Redesigning a minibinder against an archaeal iron-molybdenum cofactor biosynthesis protein

An asparagine near the start of a helix, just after two glycines, marks this site on the target, a dinitrogenase iron-molybdenum cofactor biosynthesis protein from Euryarchaeota.

Target sequence: MIVCIPSRGSTADSQMDDRFGRAPYFAFFDTDTNSVRVEQNPHAGGSGGVGPMAAQFLVKNNVQILIAPRLGGNADEALKASGITVIMQNPDVTVQAAYNAWKANPENNS

Starting minibinder, 71 residues: NRRRREIKEELEEIADETVEAGLEIFREIFGDDEEQEGLSEEERELGKEVNRLLFRIYTANIRLIDRIFPN

Here is the predicted structure of the unmutated complex.
Amino acid sequence: MIVCIPSRGSTADSQMDDRFGRAPYFAFFDTDTNSVRVEQNPHAGGSGGVGPMAAQFLVKNNVQILIAPRLGGNADEALKASGITVIMQNPDVTVQAAYNAWKANPENNS
Amino acid sequence: NRRRREIKEELEEIADETVEAGLEIFREIFGDDEEQEGLSEEERELGKEVNRLLFRIYTANIRLIDRIFPN
């Protein structure tokens, strides 16, 4: 499955971004291989509606889980309707650390 | 093959354009997450319903396309 984390930079060593829709990057971890790819958020500079548009981007990338510190109401509803599980986490960690913490939880290893 | 990949891409583009058009209209009527001023509770609930519908349809379309063209 694919786990997504908003990122301030282009690598997994980057800090988690505290925004969802306006994060400059998204990191996508494949839980089968533990590999990661980091993509630019195409909607980060948008004039409005960035939360739902970022949710669209996550659906296109086959995301099942989003780890993020906060969401706007429209973004939250879009993600729920798409079947994406949102896990809230303090943004004062790196993207890799957030993924490692999630992966280390026994309930996520099925 | 290249022909199946081209068809998959066209269907994905149609799905993307459809939800993008819906989101543009949604924003004009219900505003962004930061522009909730002036909406009644009833209008906010309707906006949630519209938002859910847009994304249920989009997700179903993307999943169907992936089932038809798995590679």

All structures and binding effects here are computed, and would need confirming by experiment. Each variant is compared with the parent sequence, the best design so far, and its substitutions are carried forward only where stated. Residues belong to the binder unless marked as the target's.

Problem 1. Does Val19Leu + Asn51Leu weaken binding? Solution. No, predicted binding is stronger, and this variant becomes the parent sequence. In helix 1, Leu19 rests against target Gln56, as valine does. In helix 3, Leu51 trades a hydrogen bond to the backbone of target Asn74 for packing against target Asn74 and Glu77. Added nonpolar surface may explain the gain, though neither leucine can be credited alone.

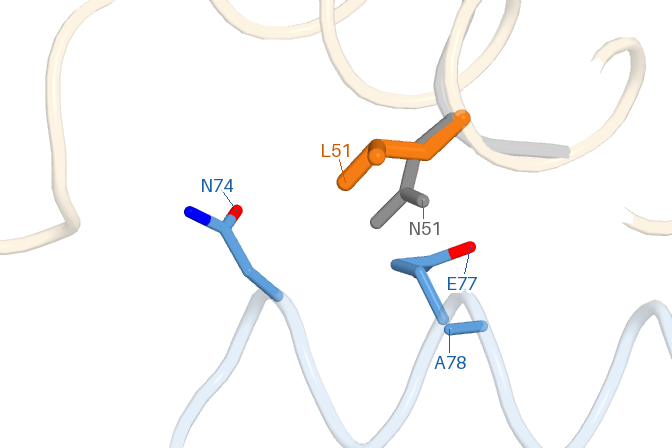
Asn51Leu, with the old side chain gray, the new one orange, and target Asn74, Glu77 and Ala78 blue. Each close-up shows one of several predicted models, with close polar atoms joined by dashes; the text goes by what most predictions agree on, which may be fewer bonds.

Problem 2. Is Asp32Tyr + Phe55Ser beneficial, detrimental or neutral? Solution. Highly detrimental, by prediction. Phe55 in helix 3 spans target Pro52, Ala55, Gln56 and Ala78, while serine reaches only the last, probably leaving a largely nonpolar patch uncovered. In the loop after helix 1, Tyr32 gives up aspartate's packing against target Gly48 and its hydrogen bond to the backbone of target Gly49.

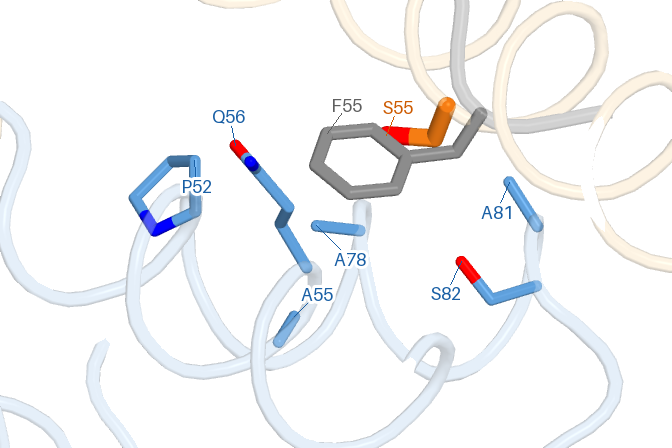
Phe55Ser beside target Pro52, Ala55, Gln56 and Ala78.

Problem 3. Is Leu51Pro + Arg63Leu worse at binding than the parent sequence? Solution. Yes, it is predicted to be far worse. The binder cannot be placed reliably, so its new contacts are unknown. Proline lacks a backbone amide hydrogen and may disrupt the middle of helix 3. Further along, a leucine side chain cannot reproduce Arg63's hydrogen bond to the backbone of target Ser82.

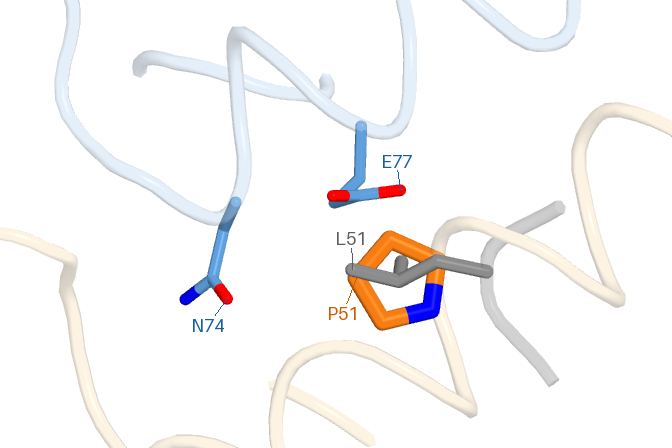
Leu51Pro with target Asn74 and Glu77.

Problem 4. What verdict would you give Glu20His + Asp33Asn? Solution. Neutral; computed binding is about flat. His20 in helix 1 keeps a hydrogen bond to target Gln56 and adds packing there and on target Met53. Asn33 in helix 2 still touches target Asn74 but loses aspartate's hydrogen bonds to target Gly73 and Asn74. A gain may offset a loss, or both may be small.

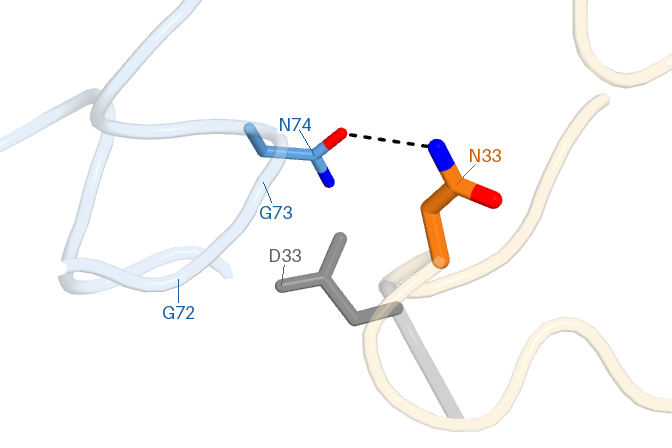
Asp33Asn with target Gly72, Gly73 and Asn74.

Problem 5. Does Leu23Thr + Arg63Ser make a weaker binder? Solution. Yes, a much weaker one is predicted. Leu23 in helix 1 lies against target Pro52, which the shorter, more polar threonine only grazes. Ser63 loses arginine's bond to target Ser82, and Thr59's hydrogen bond to that serine also disappears. Either substitution could be responsible.

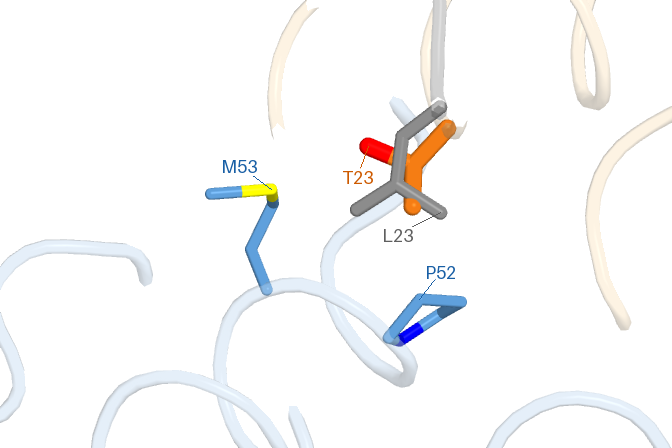
Leu23Thr near target Pro52 and Met53.

Problem 6. Which label fits Glu49Ala + Phe55Val: beneficial, detrimental or neutral? Solution. Detrimental, with a large predicted loss. Position 49 in helix 3 makes no lasting contact either way. Val55 touches target Ala78, Ala81 and Ser82 but leaves target Pro52, Ala55 and Gln56. Valine seems too short to bridge the two target helices as the ring does.

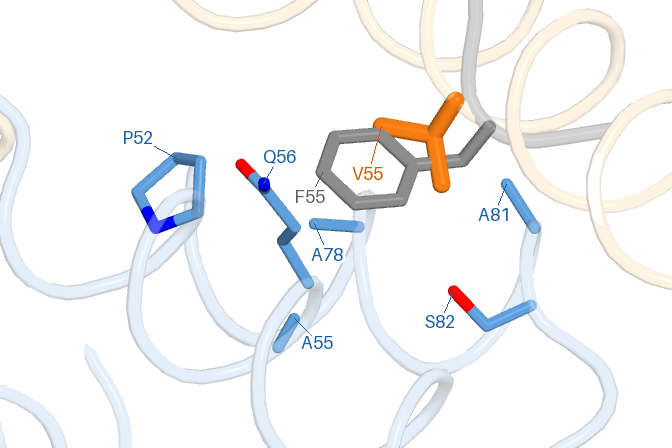
Phe55Val among target Pro52, Ala55, Gln56, Ala78, Ala81 and Ser82.

Problem 7. Does Asp16Gln + Ile62Tyr bind less well than the parent sequence? Solution. Yes, far less well, as modelled. Neutral Gln16 in helix 1 loses aspartate's salt bridge to target Lys60. Tyr62, late in helix 3, packs against that lysine and bonds to its backbone, where isoleucine has no steady contact. The lost charge pair may outweigh these additions, or tyrosine may carry its own cost.

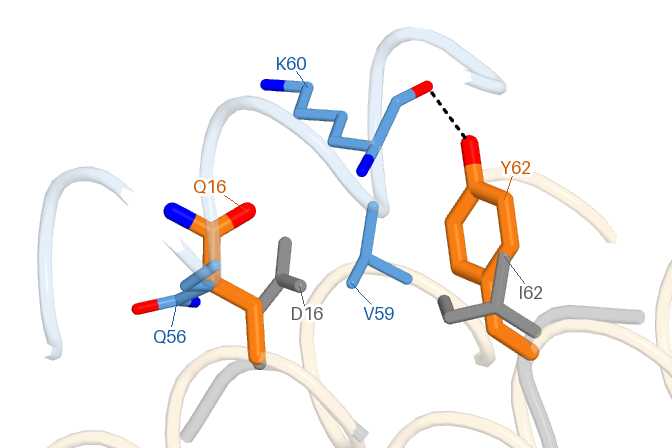
Asp16Gln + Ile62Tyr with target Gln56, Val59 and Lys60.

Problem 8. How would you judge Asp33Ser + Leu51Asn? Solution. Unfavourable; predicted binding falls sharply. Ser33 merely brushes target Asn74, losing the hydrogen bonds at the start of that target helix, where backbone amides suit a negative charge. Neighbouring Asp32 loses its bond to target Gly49. Asn51 still meets target Asn74 but no longer target Glu77, so both substitutions may contribute.

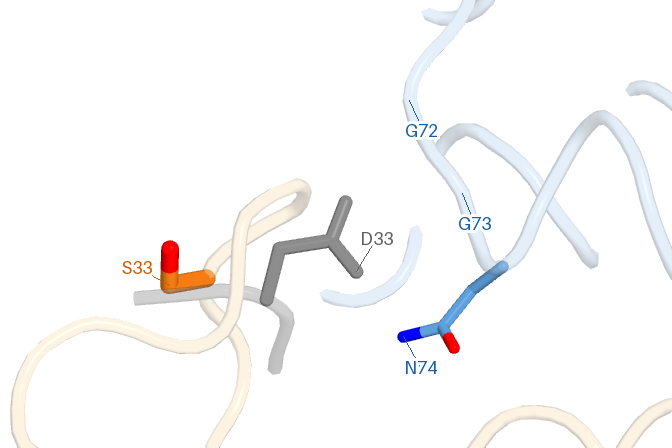
Asp33Ser beside target Gly72, Gly73 and Asn74.

Problem 9. Does Asp16Lys + Asp32Arg loosen the hold on the target? Solution. Yes, computed binding is far weaker. Lys16 lies against target Gln56 and cannot form a salt bridge with the like-charged target Lys60. Arg32 skims target Ser47 in place of aspartate's contacts with target Gly48 and Gly49. Both charge reversals plausibly hurt.

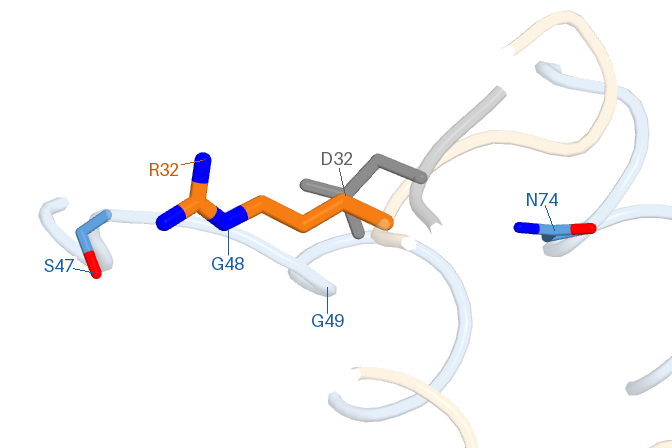
Asp32Arg near target Ser47, Gly48, Gly49 and Asn74.

Problem 10. Would you call Asp16Glu + Arg52Met beneficial, detrimental or neutral? Solution. Detrimental to predicted binding. Glu16 preserves the salt bridge to target Lys60. Met52 in helix 3 keeps arginine's packing against target Ala81 but forfeits the salt bridge to target Glu77. That is the likelier cause, although glutamate's extra length is not tested separately.

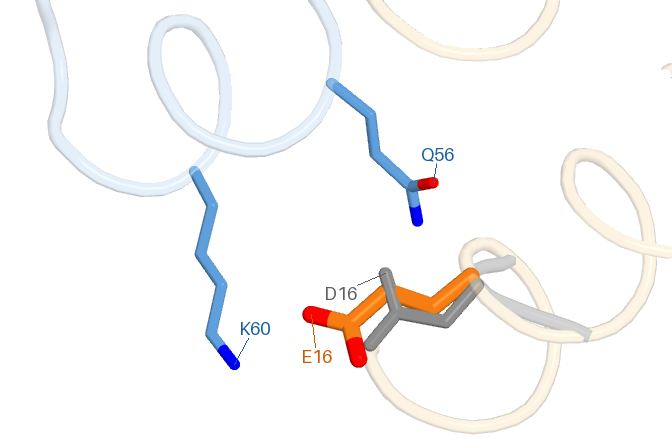
Asp16Glu with target Gln56 and Lys60.

Problem 11. Is Arg27Asn + Arg63Tyr a worse binder than the parent sequence? Solution. No, they are predicted to be comparable. Asn27 in helix 1 hardly reaches target Gly48, where arginine packs, and Tyr63 loses the bond to target Ser82. Elsewhere, Glu20 and Thr59 lose hydrogen bonds, while Glu34 gains a salt bridge to target Arg22. The lost contacts appear either minor or replaceable.

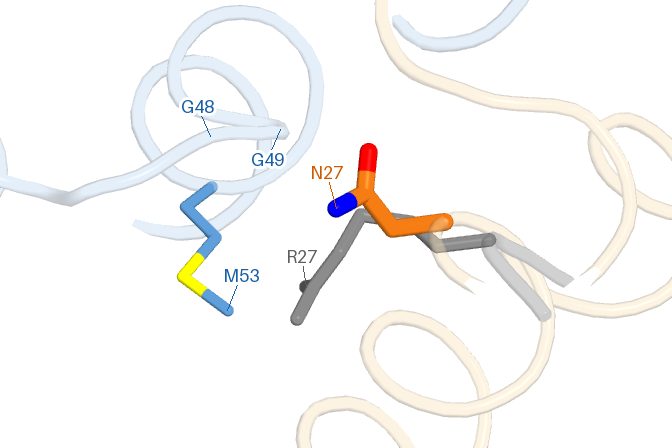
Arg27Asn near target Gly48, Gly49 and Met53.

Problem 12. What is your verdict on Arg27Gln + Leu51Gln? Solution. Unfavourable; modelled binding goes down. Gln27 stays against target Gly48 and adds a hydrogen bond to the backbone of target Gly49. Gln51 leaves target Asn74 and lies among target Pro52, Glu77 and Ala78. Enclosing a polar amide there without a hydrogen bond to the target may be the cost.

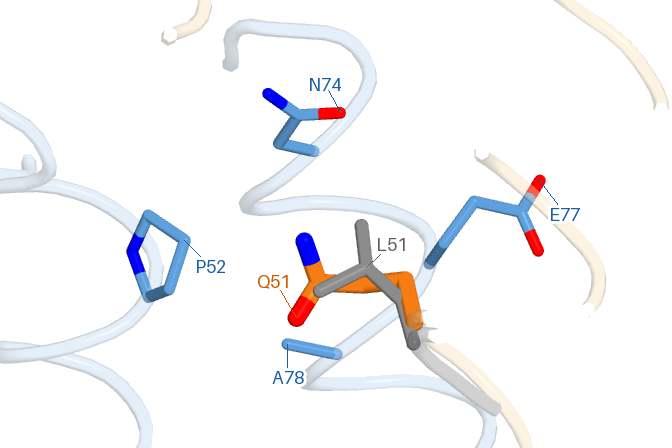
Leu51Gln among target Pro52, Asn74, Glu77 and Ala78.

Problem 13. Does Asp16Gln + Arg56Tyr weaken binding? Solution. Yes, the predicted drop is large. Gln16 rests on target Gln56 without the salt bridge to target Lys60, and Tyr56 in helix 3 retains little of arginine's contact with target Ala81. Every variant removing the negative charge at position 16 fares far worse, which implicates that charge, though each carries a second substitution.

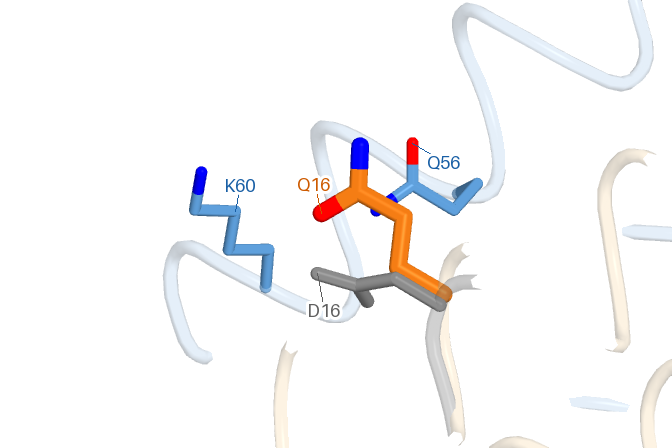
Asp16Gln beside target Gln56 and Lys60.

Problem 14. Is Ser40Pro + Glu41Pro beneficial, detrimental or neutral? Solution. Beneficial, by prediction, and this variant becomes the parent sequence. Neither position has a steady target contact before or after, so direct contacts do not explain the gain. Prolines in the loop and at the start of helix 3 may stiffen the binder. Elsewhere, Asp16 gains a hydrogen bond to target Gln56, and Ile62 settles against target Val59.

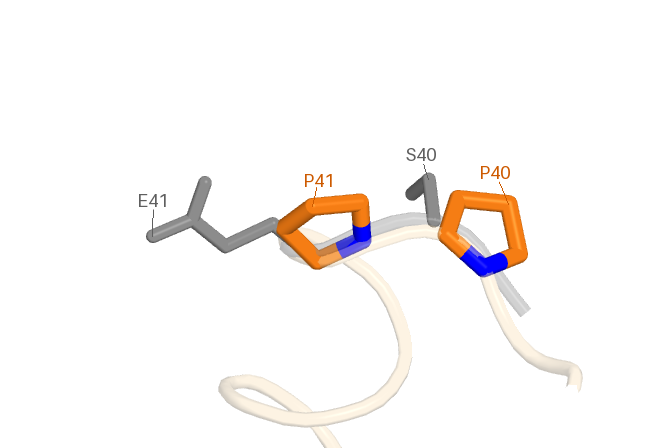
Ser40Pro + Glu41Pro, with no target residue near enough to draw.

Problem 15. Is Phe26Tyr + Phe55Val worse at binding than the parent sequence? Solution. Yes, far worse, as computed. Tyr26 in helix 1 exchanges packing against target Asn74 for a hydrogen bond to it. Val55 again leaves target Pro52, Ala55 and Gln56, and Thr59 loses its bond to target Ser82. The same result with a different companion substitution points to the missing ring at position 55.

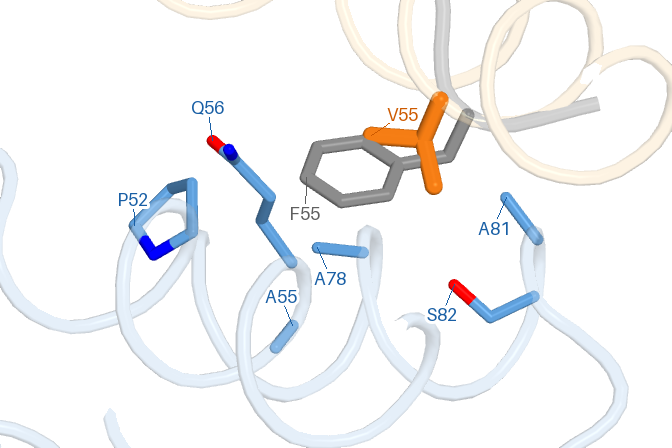
Phe55Val with target Pro52, Ala55, Gln56, Ala78, Ala81 and Ser82.

Problem 16. What verdict suits Leu19Val + Leu51Asn? Solution. Unfavourable; predicted binding drops steeply. Val19 still touches target Gln56, and Asn51 swaps packing against target Asn74 for a bond to its backbone. Asp16 loses its bond to target Gln56, and Asp33 its packing against target Gly73. This reversal supports the leucine pair without separating their contributions.

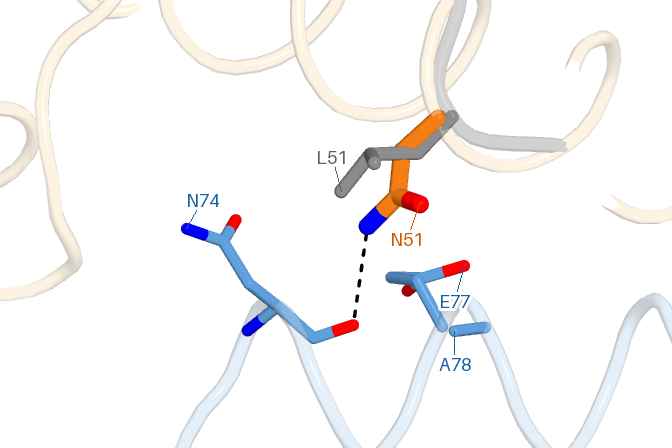
Leu51Asn beside target Asn74, Glu77 and Ala78.

The best design carries Val19Leu + Ser40Pro + Glu41Pro + Asn51Leu. It is predicted to bind far better than the start, with a confidently modelled interface.

Final sequence: NRRRREIKEELEEIADETLEAGLEIFREIFGDDEEQEGLPPEERELGKEVLRLLFRIYTANIRLIDRIFPN

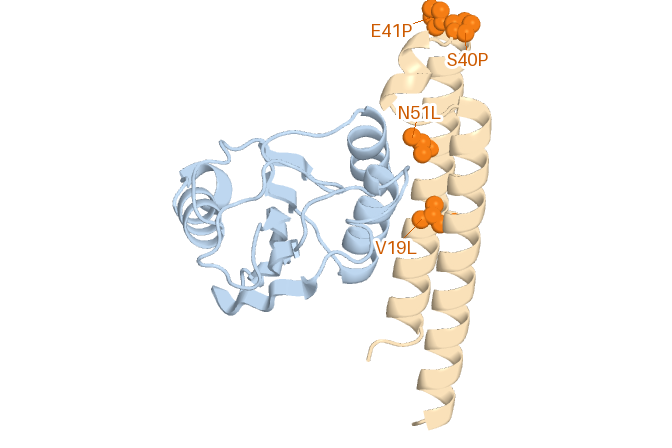
The final complex, with the target pale blue, the binder pale orange and side chains that differ from the start as orange spheres.

For this target, the predictions favour a nonpolar centre flanked by complementary charges, although paired substitutions make each assignment an inference. The centre needs phenylalanine at binder position 55, bridging the target helices, with Leu19, Leu23 and Leu51 against target Gln56, Pro52 and Asn74 respectively. Around it, they favour an acid at position 16 for target Lys60, Arg52 for target Glu77, and Asp32 and Asp33 for the backbone around target Gly49 and Gly73. Away from the interface, they favour Pro40 with Pro41.

Asn33 is tolerated alongside His20, as is Asn27 alongside Tyr63. The changes to avoid, by prediction, are a small side chain at position 55, a polar residue or proline at 51, and a neutral or positive residue at 16.